The target is a DUF551 domain-containing protein from Coprococcus.

Target sequence: MDDEKTLESVPSATQEKIKVESINVIVEEIGGKPYYELRYRVAGDDFCYIGYGSYCLDYVFDWKKQYFEVVPHETKQRKEMKWIPTTERLPDQREFIESYVRSAYAAEFLVTIEGAEKATTLYYSQTGAWFDEQGEPYKVVAWMPLPERYKG

Starting minibinder sequence: QPFRPPPFPPPPGAEELDEEELLARVRRAIRRYLRFIRREFPGLADEVPDVDDFDFDALLAGEPVTFRVGGFTFELQLVSRAPHAFIFRYGVRR

Structure prediction before any mutation:
């Protein structure tokens, strides 16, 4: 009877989304840990905003998806598809965020495994490990971002 | 144009920010922005304020704070101090 502590004060997923011309996850190290935030420009606003931050990347992506809507703007050119040797460099935080797969709690890249004849995909953890869906580790000699999905 | 507060619940395990932690976050955000301005306007670096020159009582109260570098006016404002939705607004105009 008196258990009507409603969730009316709790924001709901049905609220109107914030329309943005751009929105990106940015990262900064705080206390030795990556801290993730949203940087965005509201449509029709001359200002930038930074907020919605967390140490938990999943929360930041959930908030980006749930509360923001990207409106059409100028299309940026796509990155060139080139193999990157792991001896040259590993994925940085921006590349990790752009390739993040929530179900794996990791990024996913196209890779060349040492000694393999064919390219494949692997997950790349926040701690710098390459692994498959079963969690088995691999030695990767080159990587690159996955191409965009077919949109035809 | 008024910014609306974020319409989402706090994440699990979110702790309220005490004033000391809130102040530390505001200082960090300002330092980062000032460093960006110095990189973008290298000939005007000595016109860029130090982080300690700002009125933090005004900022924490949500008042917009402005300063000038060259012919540009910069504006800073803390628009949400919710523990889970700390939001800083910034911009520049001629």

All structures and binding outcomes here are computed predictions, and none has been tested by experiment.

## Round 1: positions 6 and 11

Mutating the binder from P to W at position 6 and P to I at position 11 is predicted to weaken binding. Both prolines lie in a loop, P6 against target Y52 and P11 against target Y59 and W63. The variant cannot be placed reliably, so its contacts are unknown. Proline restricts the backbone, and replacing both may loosen the loop. The starting design remains the current lead.

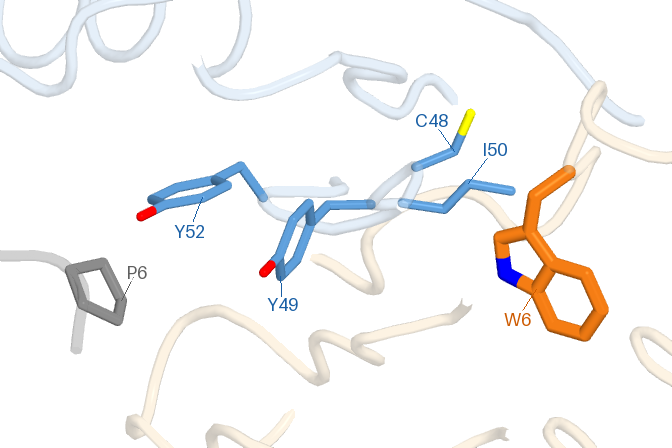
P to W at position 6, overlaid on the earlier pose near target Y49 and Y52, with the old side chain gray, the new one orange and target residues blue. Each close-up shows one of several predicted models, with close polar atoms joined by dashes; the discussion ignores those that don't recur across predictions.

## Round 2: positions 12 and 75

With P to W at position 12 and E to A at position 75, predicted affinity is about the same. Binder W12 loses proline's contact with target Y59, while A75, in the second strand, still meets target F47. The pose shifts and other loop contacts with target I18, Y52 and W63 disappear, apparently at little net cost. Neither mutation is kept.

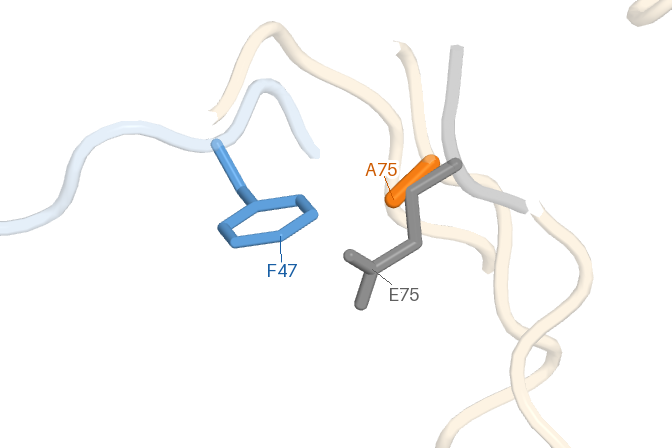
E to A at position 75, beside target F47.

## Round 3: positions 6 and 89

Computed binding goes down with P to N at position 6 and R to H at position 89. In the current lead, R89 extends from the binder's third strand across target F47 and Y49, hydrogen bonding to the latter. Histidine has less reach, and asparagine lacks the ring that P6 rests on target Y52. Either could matter, but the variant's placement is too uncertain to tell. Both are discarded.

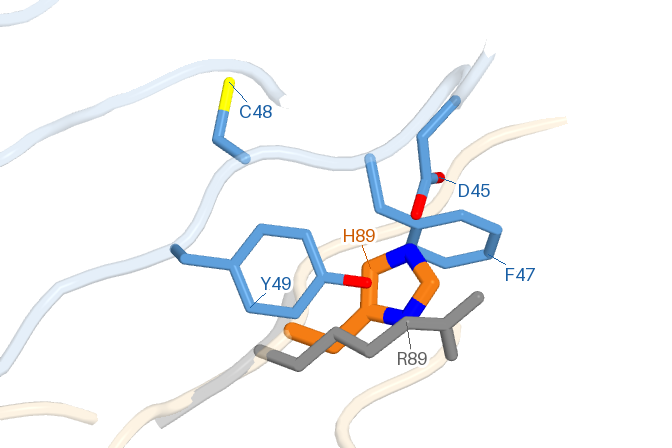
R to H at position 89, overlaid on the earlier pose near target F47 and Y49.

## Round 4: positions 79 and 88

The pair V to M at position 79 and F to L at position 88 is predicted to strengthen binding. In the binder's second strand, V79 only grazes target Y49, whereas the longer M79 lies against it. In the third strand, L88 preserves the backbone hydrogen bond to target I50 and adds side-chain packing there. The pose shifts, and binder Y90 also reaches target Y49. A closer nonpolar fit is the likely benefit, and this variant becomes the current lead.

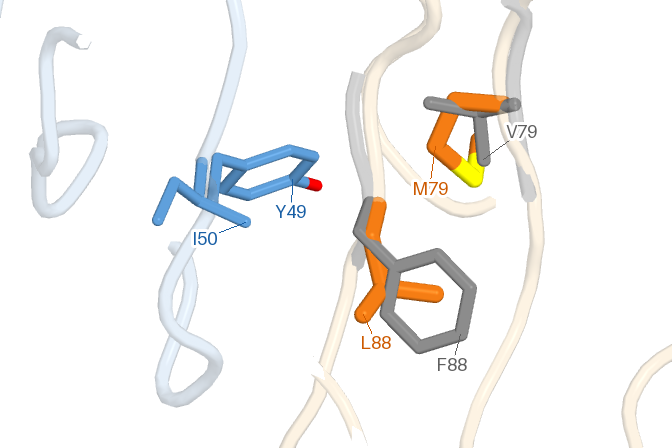
V to M at position 79 and F to L at position 88, with the old binder overlaid on the new pose at target Y49 and I50.

## Round 5: positions 3 and 29

After F to Y at position 3 and A to P at position 29, predicted affinity is higher. Binder F3 contacts target I18 and V42, with a backbone hydrogen bond to Y49. Y3 gives up that bond but adds packing against target Y40 and Y49 and a hydrogen bond to Y40, which suits a ring bearing a hydroxyl. In the first helix, P29 reaches target I50, where alanine had no lasting contact. The pose shifts, bringing binder I87 against target G51. Either mutation may be responsible, and both are carried forward.

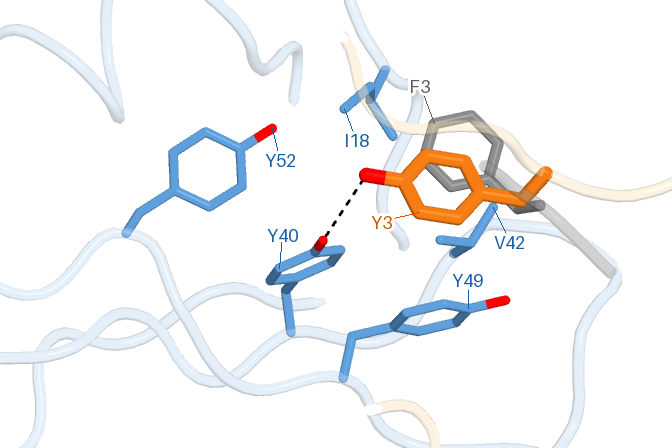
F to Y at position 3, with the old binder overlaid on the new pose among target I18, Y40, V42 and Y49.

## Round 6: positions 36 and 85

Changing F to E at position 36 and A to G at position 85 makes computed binding go up. F36, in the binder's first helix, has no consistent partner on the target, but E36 forms a salt bridge with target R39. Binder R28 also gains one with target E37. Position 85 makes no lasting contact before or after. Better charge pairing is a plausible explanation, though an indirect effect of glycine cannot be excluded. Both mutations join the current lead.

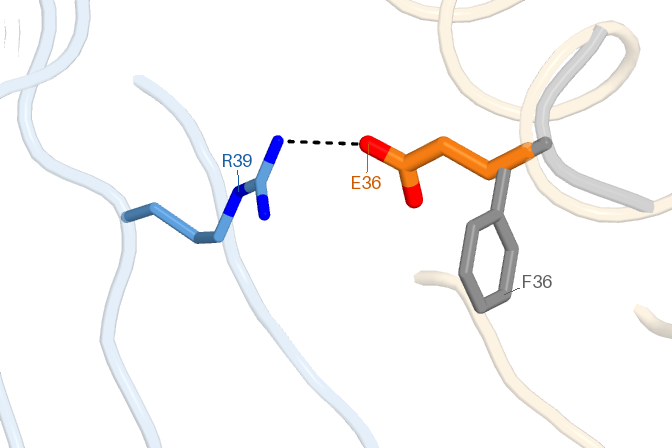
F to E at position 36, with the old binder overlaid on the new pose beside target R39.

## Round 7: positions 8 and 92

Predicted binding is essentially unchanged by F to H at position 8 and V to A at position 92. Binder H8 keeps the loop's contact with target Y52 and adds W63, while position 92 only brushes target F47 either way. Binder Y3 loses its hold on target Y40 and trades packing against Y49 for a backbone hydrogen bond, and P5 gains contact with that same tyrosine. These changes may offset one another. The current lead stays.

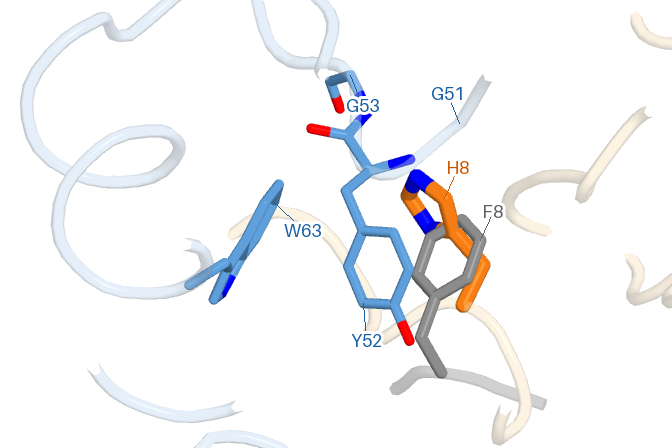
F to H at position 8, near target Y52 and W63.

## Round 8: positions 3 and 88

With Y to F at position 3 and L to F at position 88, predicted affinity is much lower. Both restore starting residues. Binder F3 loses the packing and hydrogen bond with target Y40, and F88 retains only its backbone bond to target I50. Also lost are binder P29 against target I50, binder Y90 against target Y49, and the salt bridge from binder R32 to target E37. Since round 7 tolerates losing Y40, a poorer fit around I50 may matter more. The pair is rejected.

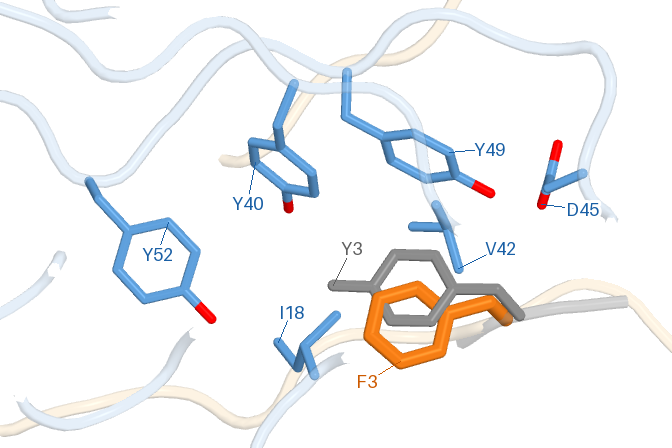
Y to F at position 3, near target I18, Y40, V42 and Y49.

## Round 9: positions 3 and 89

Predicted binding is far weaker with Y to A at position 3 and R to V at position 89. Binder A3 keeps none of the tyrosine's contacts, and V89 leaves target F47 and Y49 for N24 as the binder adopts a different pose. These short side chains may be unable to support the original arrangement. Neither is retained.

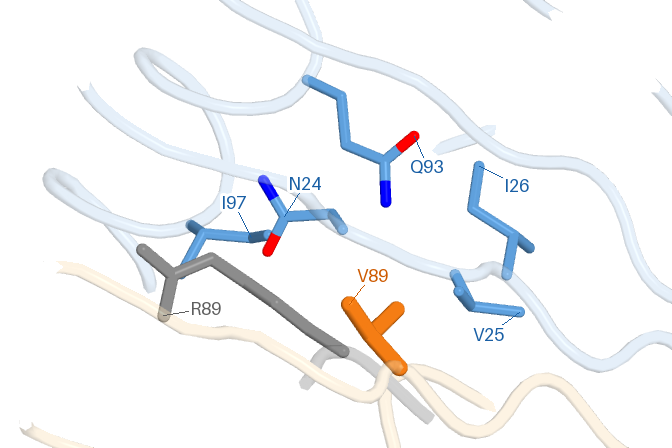
R to V at position 89, with the old binder overlaid on the new pose near target N24 and I26.

## Round 10: positions 3 and 89

Combining Y to M at position 3 with R to I at position 89 lowers predicted affinity. The pose again differs: binder M3 finds no regular partner, and I89 settles against target N24, I26 and I97. Nonpolar bulk alone seems insufficient to hold the original site, and the current lead stands.

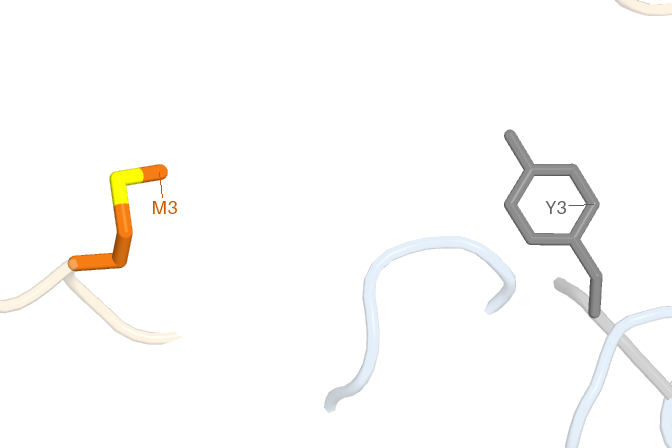
Y to M at position 3, with the old binder overlaid on the new pose and no target residue close enough to draw.

## Round 11: positions 36 and 79

Computed binding holds roughly level with E to S at position 36 and M to H at position 79. Binder S36 loses the salt bridge to target R39, while H79 still lies against target Y49. Elsewhere, binder Y3 exchanges target Y40 for D45, I87 gains target Y49, and P11 loses target Y59. The salt bridge thus appears dispensable here, which tempers the explanation for round 6. These mutations are not adopted.

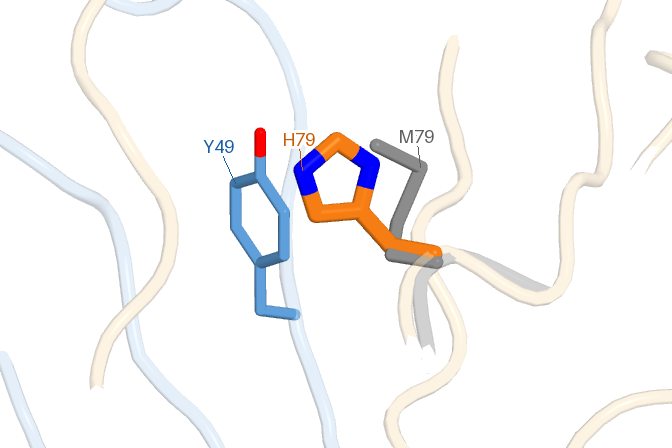
M to H at position 79, beside target Y49.

## Round 12: positions 3 and 5

Mutating Y to R at position 3 and P to G at position 5 leaves predicted affinity about where it was. Binder R3 loses all the tyrosine's lasting contacts, and G5 gives up proline's slight touch on target Y52. The contacts do not explain this tolerance, but it suggests that position 89 contributes to the losses in rounds 9 and 10. The current lead is unchanged.

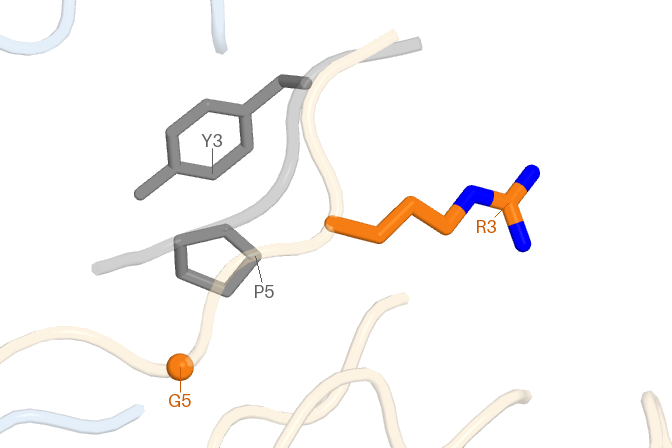
Y to R at position 3 and P to G at position 5, with the old binder overlaid on the new pose and no target residue close enough to draw.

## Round 13: positions 86 and 89

Computed binding goes down sharply with F to M at position 86 and R to F at position 89, both in the binder's third strand. F86 lightly contacts target E37, I50, G51 and Y52, whereas M86, in a different pose, only skims G53. Binder F89 leaves target F47 and Y49 and just grazes I50 and G51. An aromatic ring does not appear to replace arginine in this combination, and the variant is dropped.

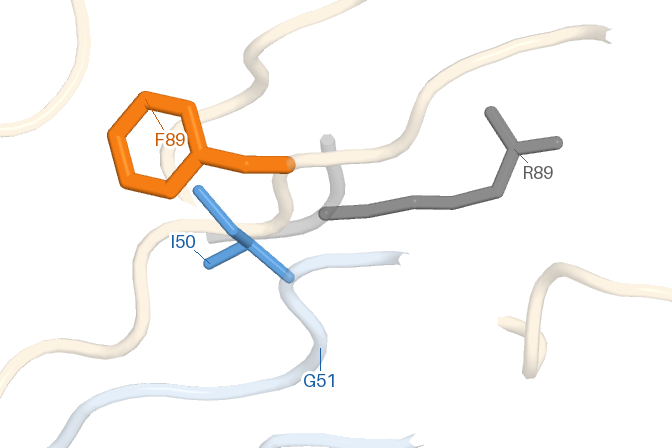
R to F at position 89, with the old binder overlaid on the new pose near target I50 and G51.

## Round 14: positions 32 and 89

Together, R to I at position 32 and R to Q at position 89 are predicted to weaken binding greatly. Binder Q89 keeps the packing against target F47 and Y49 and adds a hydrogen bond to Y49. In the helix, however, I32 loses arginine's salt bridges to target E28 and E37, and binder R28 also lets go of E37. Those losses probably outweigh any relief from moving a positive charge away from target R39, although position 89 loses its charge too. Neither mutation is kept.

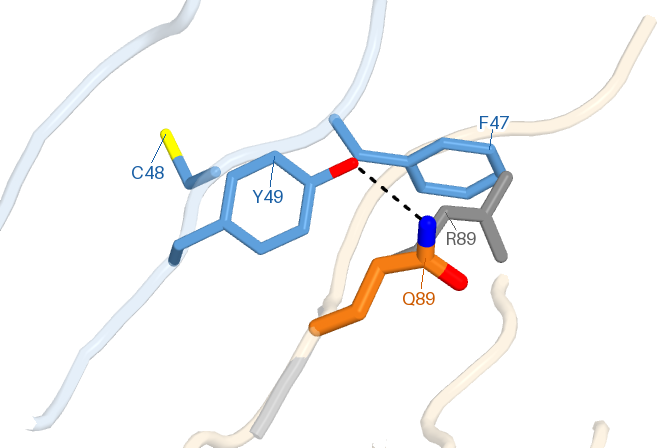
R to Q at position 89, beside target F47 and Y49.

## Round 15: positions 8 and 92

There is little change in predicted affinity with F to M at position 8 and V to N at position 92. Binder M8 meets target Y52 as phenylalanine does, and N92, like valine, only skirts target F47. As in round 7, both positions seem permissive. The current lead stays.

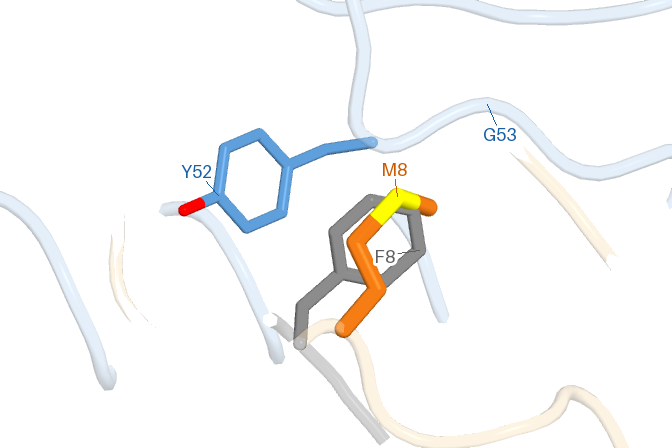
F to M at position 8, near target Y52 and G53.

## The resulting design

The best design comes from round 6 and carries Y3, P29, E36, M79, G85 and L88. Its predicted binding is far stronger than that of the start, and its interface is modelled with confidence.

Final sequence: QPYRPPPFPPPPGAEELDEEELLARVRRPIRRYLREIRREFPGLADEVPDVDDFDFDALLAGEPVTFRVGGFTFELQLMSRAPHGFILRYGVRR

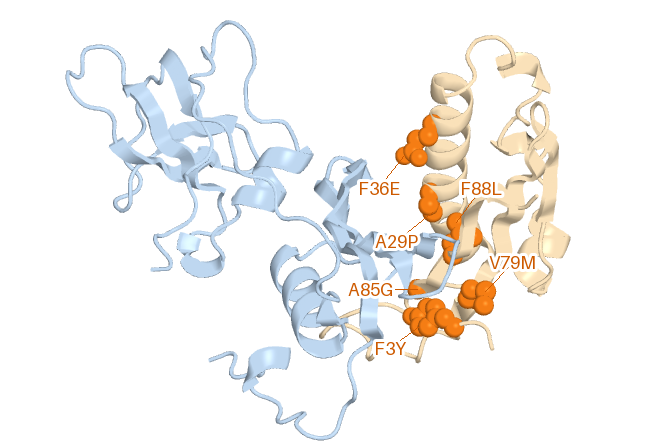
The final complex, with the target pale blue, the binder pale orange and side chains that differ from the start as orange spheres.

The predictions favor a binder strand paired with the target's C48 to I50 strand through the backbones of L88 and Y90. Close packing surrounds it, with binder L88 and P29 against target I50 and M79 against target Y49, though histidine also serves at 79. Binder R89 is best retained across target F47 and Y49: every variant replacing it has weaker predicted binding, although each carries a second mutation.

On the binder's helix, the predictions favor positive side chains at 28 and 32, facing target E28 and E37. Glutamate at 36 complements target R39 but appears optional. In the loop, Y3 fits among target I18, Y40, V42 and Y49 without being essential, while P6 and P11 are worth keeping and position 8 accepts F, H or M. The changes to avoid are an uncharged residue at 32, replacement of R89, and a return to phenylalanine at both 3 and 88.